Minibinder variants against a Burkholderiales RND transporter

The target was an RND transporter from Burkholderiales, possibly a single domain of it.

Target sequence: MTAKHLAAMAGLWLCAATGAQAQTGSHAGHEHDTPPEATPASVPAKAEAWAEGEIRKIDPKTGKVTLKHGYIPSLDMPPMTTVFGISDKQMLSRFKVGDKVRFEAVDENGQLKVTEMVAR

Starting binder sequence: SINSRRLLAMLRWQYRQQKKVTDKEGQDQLIENLKFAIEEMGGDDEELKKVLKEMEKSFEEDGEIDYERMEYYIEKLIKLVKQQ

Folding the sequences together gives this model.
């Protein structure tokens, strides 16, 4: 084990990515990107610029997931198939290849990471 | 039949992304993503495949990040897609 991937397991990583990079670089100041009012039906679907995708590969040893995804608003990222890091390896154990998901991702200094993922 | 537009949008996004990458692992990940894009959107274009293979081989043999080489290959891919 090298020091490189041990640092990626820090939970604090998620907070820094959502606060600094997304707000200052690509689309900071999206006023209409404030969550639409949560309906009383209460699932926040699409409210926070979540993206949709399908799991193409899971590598639990390195904590990476490959997603074929649609547009990702937070990254201004066009539809493509992309390898993402994931710091919570327990999250990966709840999914399998072929699963359709909604997810949120950030860019941490050129490293793409999934911060939240749920089944659809 | 909009493969060129989708591929250009992805290539231009990757051009901006590669400048943010800070280590060799991120650079290798970007190459893998380019491979996915060309396999998915590049059709039967043999020159795109040839450039991709050249790029993969070029980065296989070094251990340091190389922004100028990455930029060169992404620009080369963009030019090829525009010629279509």
């Amino acid at each position: 084990m090298t020091a490189k991937h041990l640092a990626a397991m820090a939970g604090l990583w998620l907070c820094a990515a959502t606060g600094a990079q997304a707000q200052t670089g690509s689309h900071a100041g999206h006023e209409h990107d404030t969550p639409p009012e949560a309906t009383p039906a209460s699932v926040p679907a699409k409210a926070e610029a979540w993206a949709e995708g399908e799991i193409r590969k899971i590598d639990p040893k390195t904590g990476k997931v490959t997603l074929k995804h649609g547009y990702i608003p937070s990254l201004d990222m066009p539809p493509m198939t992309t390898v993402f890091g994931i710091s919570d390896k327990q999250m990966l154990s709840r999914f399998k290849v072929g699963d359709k998901v909604r997810f949120e991702a950030v860019d941490e200094n050129g490293q793409l990471k999934v911060t939240e993922m749920v089944a659809r | 039949s909009i493969n060129s537009r989708r591929l250009l949008a992805m290539l231009r996004w990757q051009y901006r992304q590669q400048k943010k990458v800070t280590d060799k692992e991120g650079q290798d990940q970007l190459i893998e993503n380019l491979k996915f894009a060309i396999e998915e959107m590049g059709g039967d274009d043999e020159e795109l495949k040839k450039v991709l293979k050249e790029m993969e081989k070029s980065f296989e043999e070094d251990g340091e990040i190389d922004y100028e080489r990455m930029e060169y290959y992404i620009e080369k891919l963009i030019k090829l897609v525009k010629q279509q």

All structures and binding outcomes described here were predicted computationally, and none was measured.

The first variant changed the binder by Glu40→Lys, and a large impairment of predicted binding followed. Glu40, on helix 2, had formed a salt bridge with target Lys68 and a hydrogen bond with target Thr81. The variant could not be placed reliably on the target, but reversing the charge probably turned attraction into repulsion. The starting binder remained the template, the design on which further replacements were made.

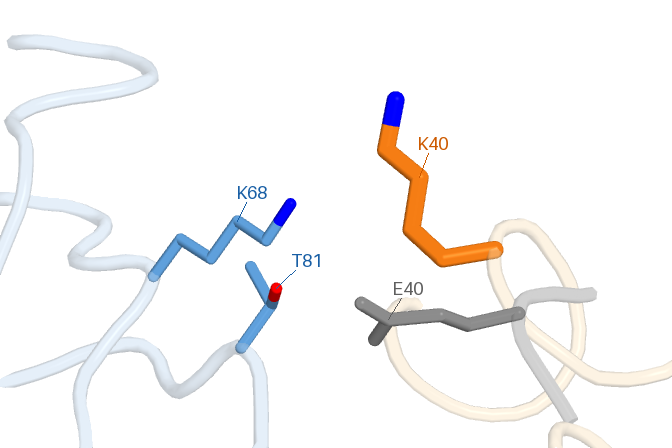
Glu40→Lys beside target Lys68 and Thr81, with the old side chain gray, the new one orange and target residues blue. Each close-up shows one of several predicted models, with close polar atoms joined by dashes; the description keeps to bonds found in a majority of the models.

Carrying Gln17→Phe, the binder rose in predicted affinity. Gln17, on helix 1, had hydrogen-bonded to the backbone of target Gly110, whereas the ring lay against target Asp107, Gly110 and Leu112. The broader packing apparently outweighed the lost bond, and this variant became the template.

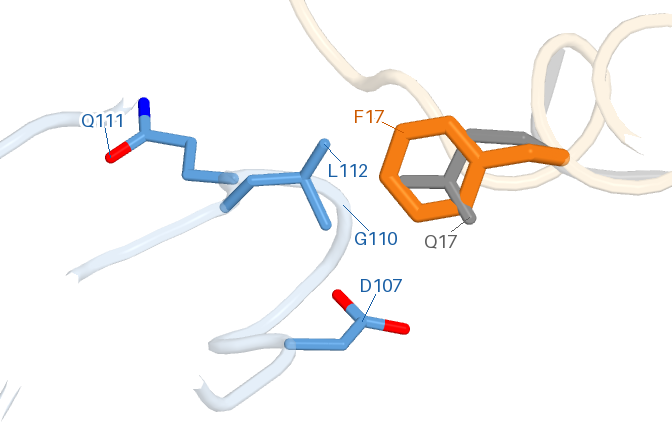
Gln17→Phe with target Asp107, Gly110, Gln111 and Leu112.

With Gln14→Phe, the binder was expected to bind more tightly. Both side chains reached from helix 1 to target Met80, but an aromatic ring probably suited that nonpolar residue better. Among other changes, binder Gln29 shifted its packing from target Val83 to Leu112, and binder Glu25 lost its salt bridge with target Lys64. Phe14 joined Phe17 in the template.

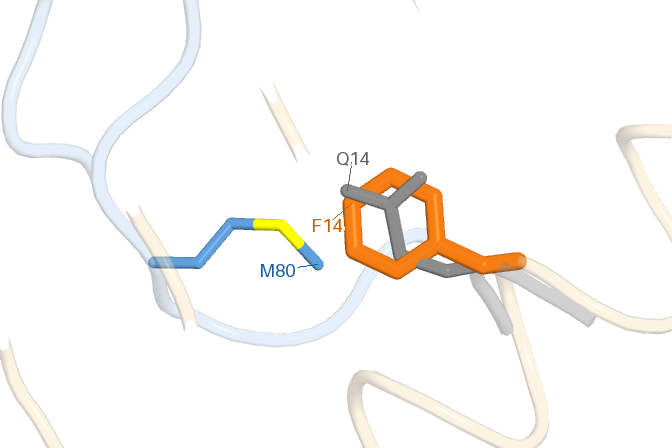
Gln14→Phe with target Met80.

Lys20→Arg was computed to be affinity-neutral. This helix 1 position kept its salt bridge with target Asp107, and the arginine's added packing against that residue brought no evident benefit. The template kept Lys20.

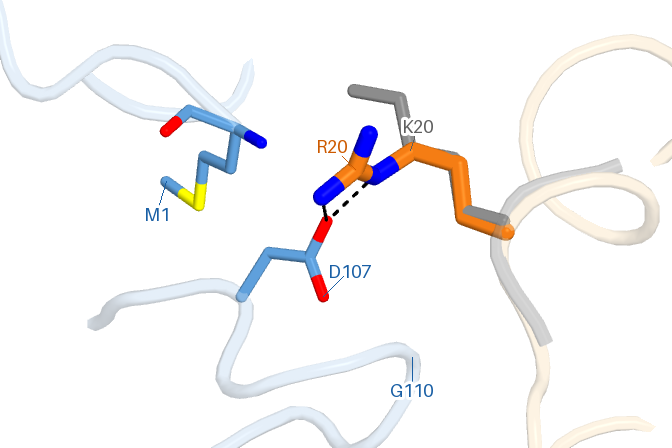
Lys20→Arg near target Asp107 and Gly110.

In the Phe14→Tyr variant, the modelled interaction was disfavoured. The ring still rested on target Met80, while binder Ala9 gained packing against target Pro78 and binder Gln29 lost its packing against target Leu112. The hydroxyl may have been poorly accommodated in nonpolar surroundings, though the contacts did not settle this. Phe14 stayed.

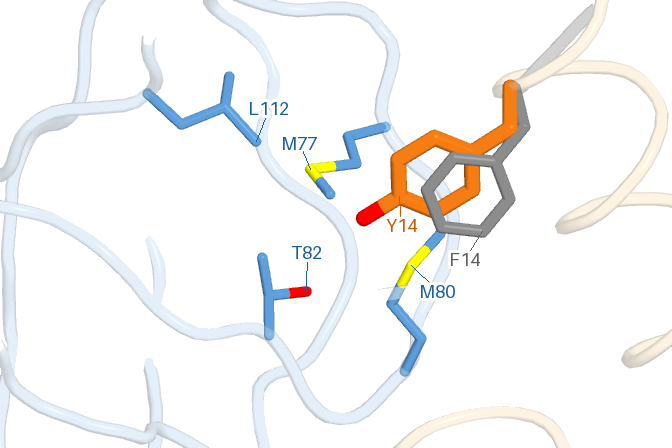
Phe14→Tyr with target Met77, Met80, Thr82 and Leu112.

Glu40→Lys was then made on the template containing Phe14 and Phe17, and it impaired predicted binding. The glutamate's hydrogen bond with target Thr81 disappeared, and the lysine sat near target Arg56. This again suggested that a positive charge was unwelcome here, and the replacement was dropped.

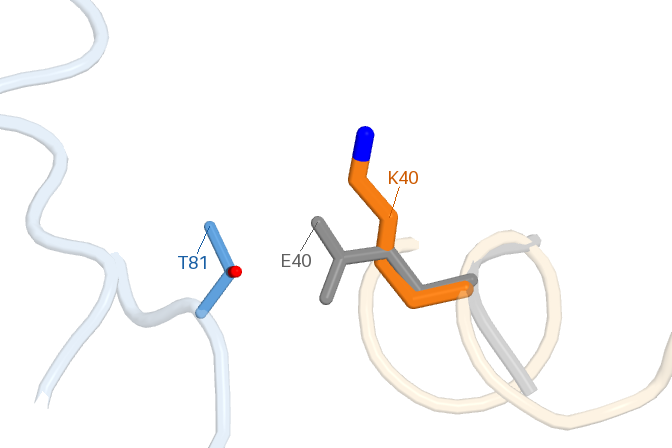
Glu40→Lys with target Thr81.

When the binder carried Glu25→Asp, its predicted affinity held steady. Glu25, on helix 2, had leaned on target Gln111, which the shorter aspartate only grazed. That contact seemed to contribute little, and the template was unchanged.

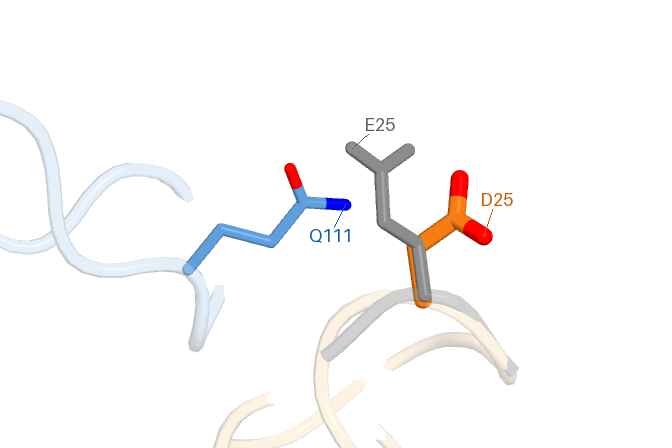
Glu25→Asp with target Gln111.

With Phe36→Ile, tighter binding was expected. The helix 2 phenylalanine had lain against target Thr66 and Val83, whereas isoleucine met target Thr81. A compact, branched side chain may have fitted the target's strands more comfortably, although the exchange of contacts alone did not explain the gain. Ile36 was carried forward.

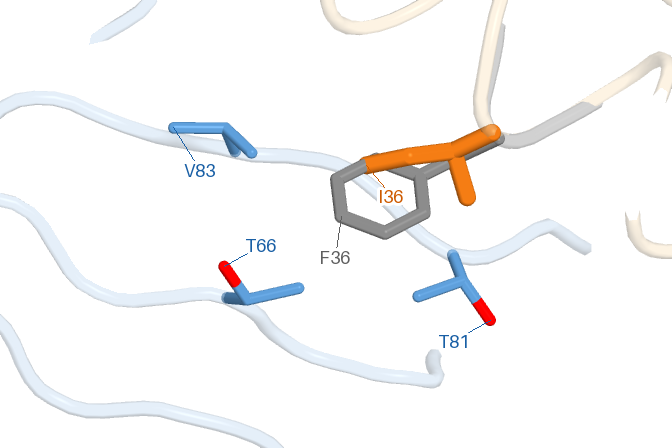
Phe36→Ile with target Thr66, Thr81 and Val83, the old binder superimposed on the new pose.

Lys20→Arg, repeated on the Ile36 template, was again predicted to be affinity-neutral. The binder shifted on the target, yet the salt bridge with target Asp107 persisted. Either positive side chain appeared adequate, and lysine was retained.

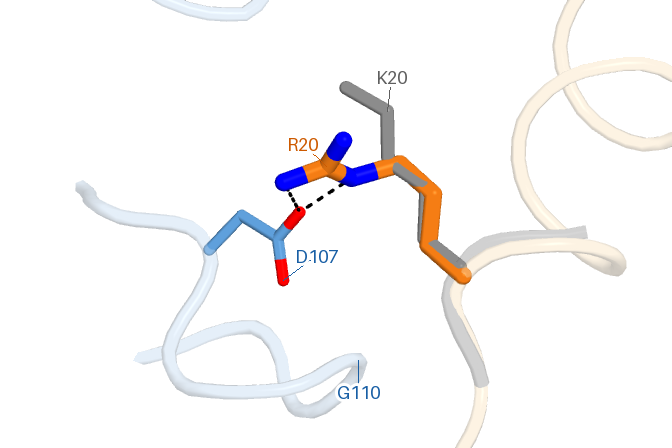
Lys20→Arg with target Asp107 and Gly110, the old binder superimposed on the new pose.

In the Ala9→Arg variant, the computed interaction was essentially unaffected. Alanine and arginine alike made only glancing contact from helix 1 with target Pro78, so the longer side chain apparently found nothing more to hold. Ala9 stayed.

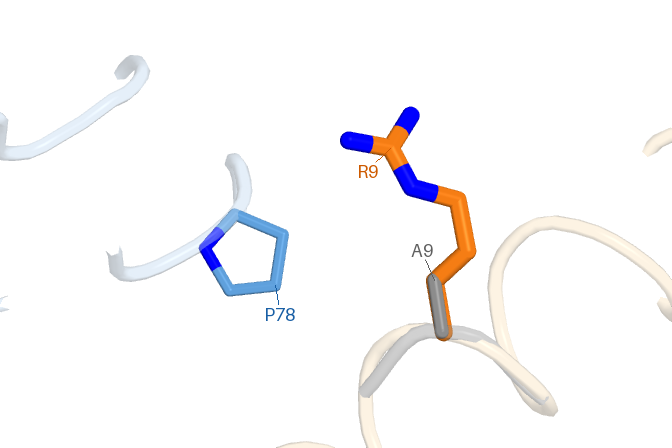
Ala9→Arg with target Pro78.

The binder was next changed by Phe14→Gln, restoring the starting residue, and predicted binding weakened. Glutamine scarcely reached target Met80, and binder Glu32 no longer packed against target Val83. The reversal supported the idea that Met80 was best covered by a nonpolar ring, and Phe14 was kept.

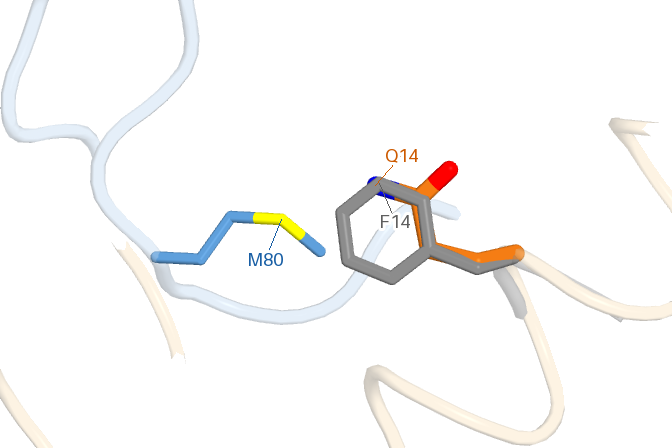
Phe14→Gln with target Met80, the old binder superimposed on the new pose.

Given Met10→Gln, the binder kept about the same predicted affinity. Glutamine preserved this helix 1 position's packing against target Met80 and added a hydrogen bond to the backbone of target Pro79. The new bond may only have offset the cost of partly burying a polar group. The template retained Met10.

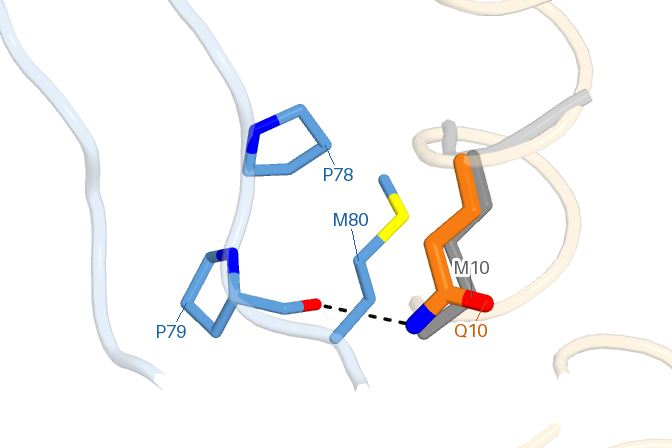
Met10→Gln with target Pro78, Pro79 and Met80.

With Phe17→Asp, the binder was expected to bind less tightly. The ring's packing against target Asp107, Gly110 and Leu112 gave way to a negative charge close to Asp107, and both the lost surface and the repulsion probably mattered. Binder Lys20 gained a backbone hydrogen bond with target Gly110, while binder Thr22 lost its bond to the backbone of target Asn109. Phe17 remained.

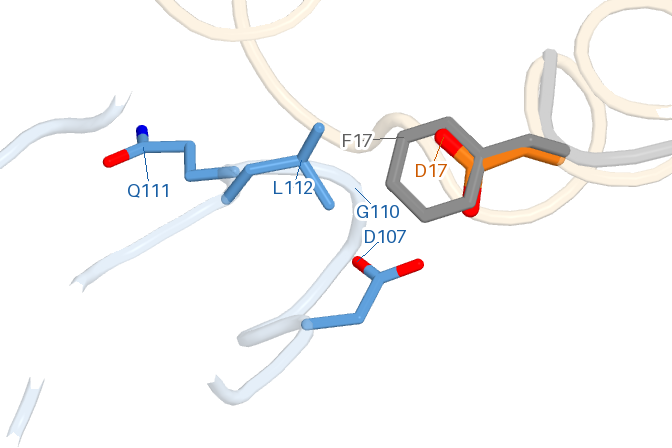
Phe17→Asp with target Asp107, Gly110, Gln111 and Leu112.

The prediction for Leu77→Met was neutral for affinity. Neither side chain at this helix 4 position made lasting contact with the target, which likely explained the result. The replacement was not adopted.

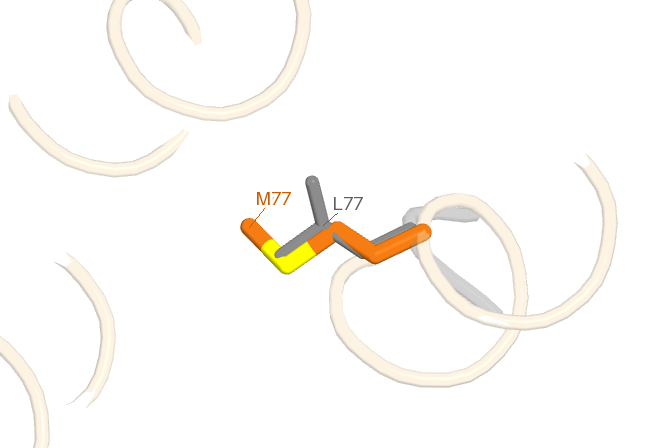
Leu77→Met, with no target residue near enough to be drawn.

The Glu68→His variant left the modelled interaction much as it was. This position also lay on helix 4 and had no persistent target partner before or after, so its negative charge seemed unimportant for binding. The template kept Glu68.

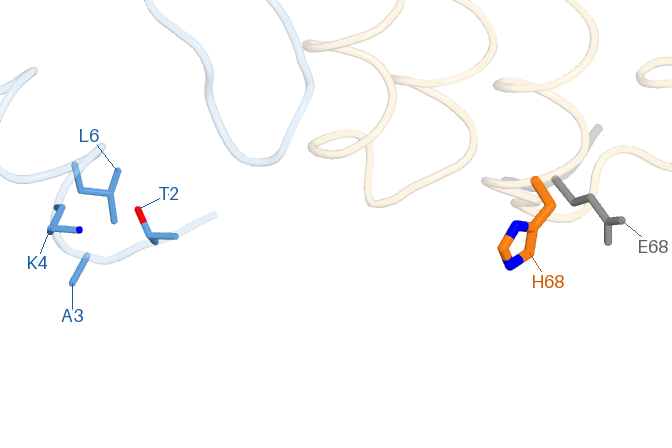
Glu68→His with target Thr2, Ala3, Lys4 and Leu6.

Changing the binder by Trp13→Met brought a large loss in predicted binding. From helix 1, tryptophan had hydrogen-bonded to the backbone of target Leu75 and Asp76 and nestled against target Met77, Pro78 and Leu112. Methionine kept only the Met77 contact, and binder Glu25 also lost its packing against target Gln111. Lacking both the broad indole ring and its NH donor, methionine presumably could not anchor this loop of the target. Trp13 stayed.

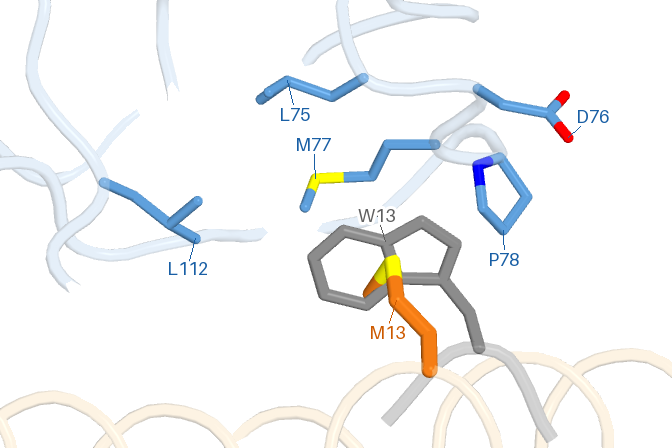
Trp13→Met with target Leu75, Asp76, Met77, Pro78 and Leu112.

When the binder carried Gly26→Ser, its computed affinity fell. Gly26, on helix 2, had brushed target Gly110 and Gln111, and serine brushed target Asn109 as well. However, binder Asp23 lost its hydrogen bond with target Gln111, and binder Gln29 lost its packing against target Leu112. Even a small side chain may have crowded this turn of the target and disturbed its neighbours. Gly26 was retained.

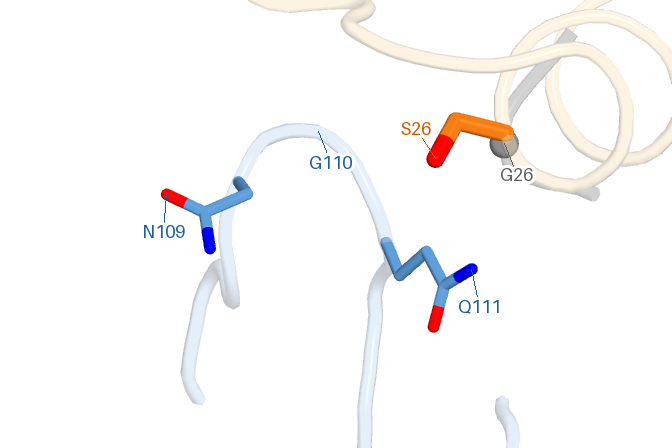
Gly26→Ser with target Asn109, Gly110 and Gln111.

With Phe17→Tyr, the binder was expected to bind about as tightly as the template. Tyrosine kept the packing against target Asp107, Gly110 and Leu112, and added hydrogen bonds to target Asp107 and the backbone of target Gly110 and Gln111. These may simply have replaced bonds to water, leaving the ring as the main contributor. Phe17 was kept.

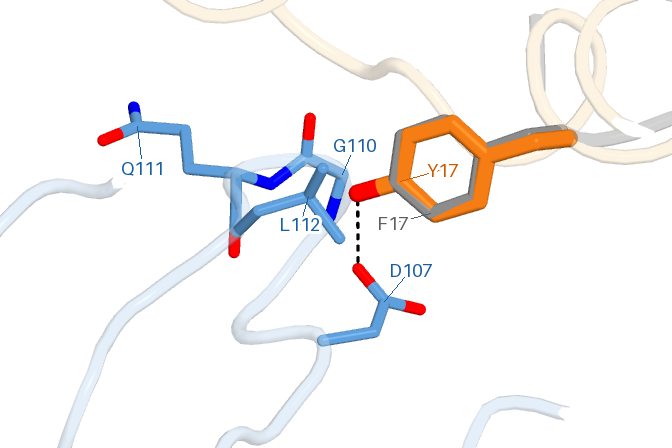
Phe17→Tyr with target Asp107, Gly110, Gln111 and Leu112.

The best design overall carried Gln14→Phe + Gln17→Phe + Phe36→Ile. Its predicted binding was far better than that of the starting binder, and its interface was modelled with confidence.

Final binder sequence: SINSRRLLAMLRWFYRFQKKVTDKEGQDQLIENLKIAIEEMGGDDEELKKVLKEMEKSFEEDGEIDYERMEYYIEKLIKLVKQQ

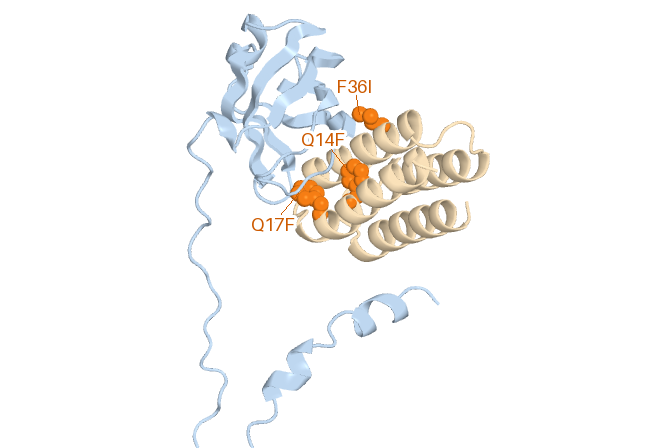
The whole final complex, with the target pale blue, the binder pale orange and the side chains that differ from the start as orange spheres.

Taken together, the predictions favoured an aromatic face on binder helix 1. Trp13 appeared to be its anchor, combining packing and backbone hydrogen bonds along the target loop from Leu75 to Pro78. Binder position 14, over target Met80, did best with phenylalanine, while position 17, against target Asp107, Gly110 and Leu112, accepted phenylalanine or tyrosine. Lysine and arginine served equally at binder position 20, opposite target Asp107. On binder helix 2, the predictions favoured glycine at position 26 beside the target's turn, and isoleucine at 36 and glutamate at 40, both against target Thr81.

The binder residues to avoid, by the same predictions, were lysine at 40 and aspartate at 17, each near a like charge on the target, along with methionine at 13, glutamine or tyrosine at 14, and serine at 26. Extra hydrogen bonds from positions 10 and 17 brought no predicted gain, nor did the replacements at the marginal positions 9 and 25 or on helix 4.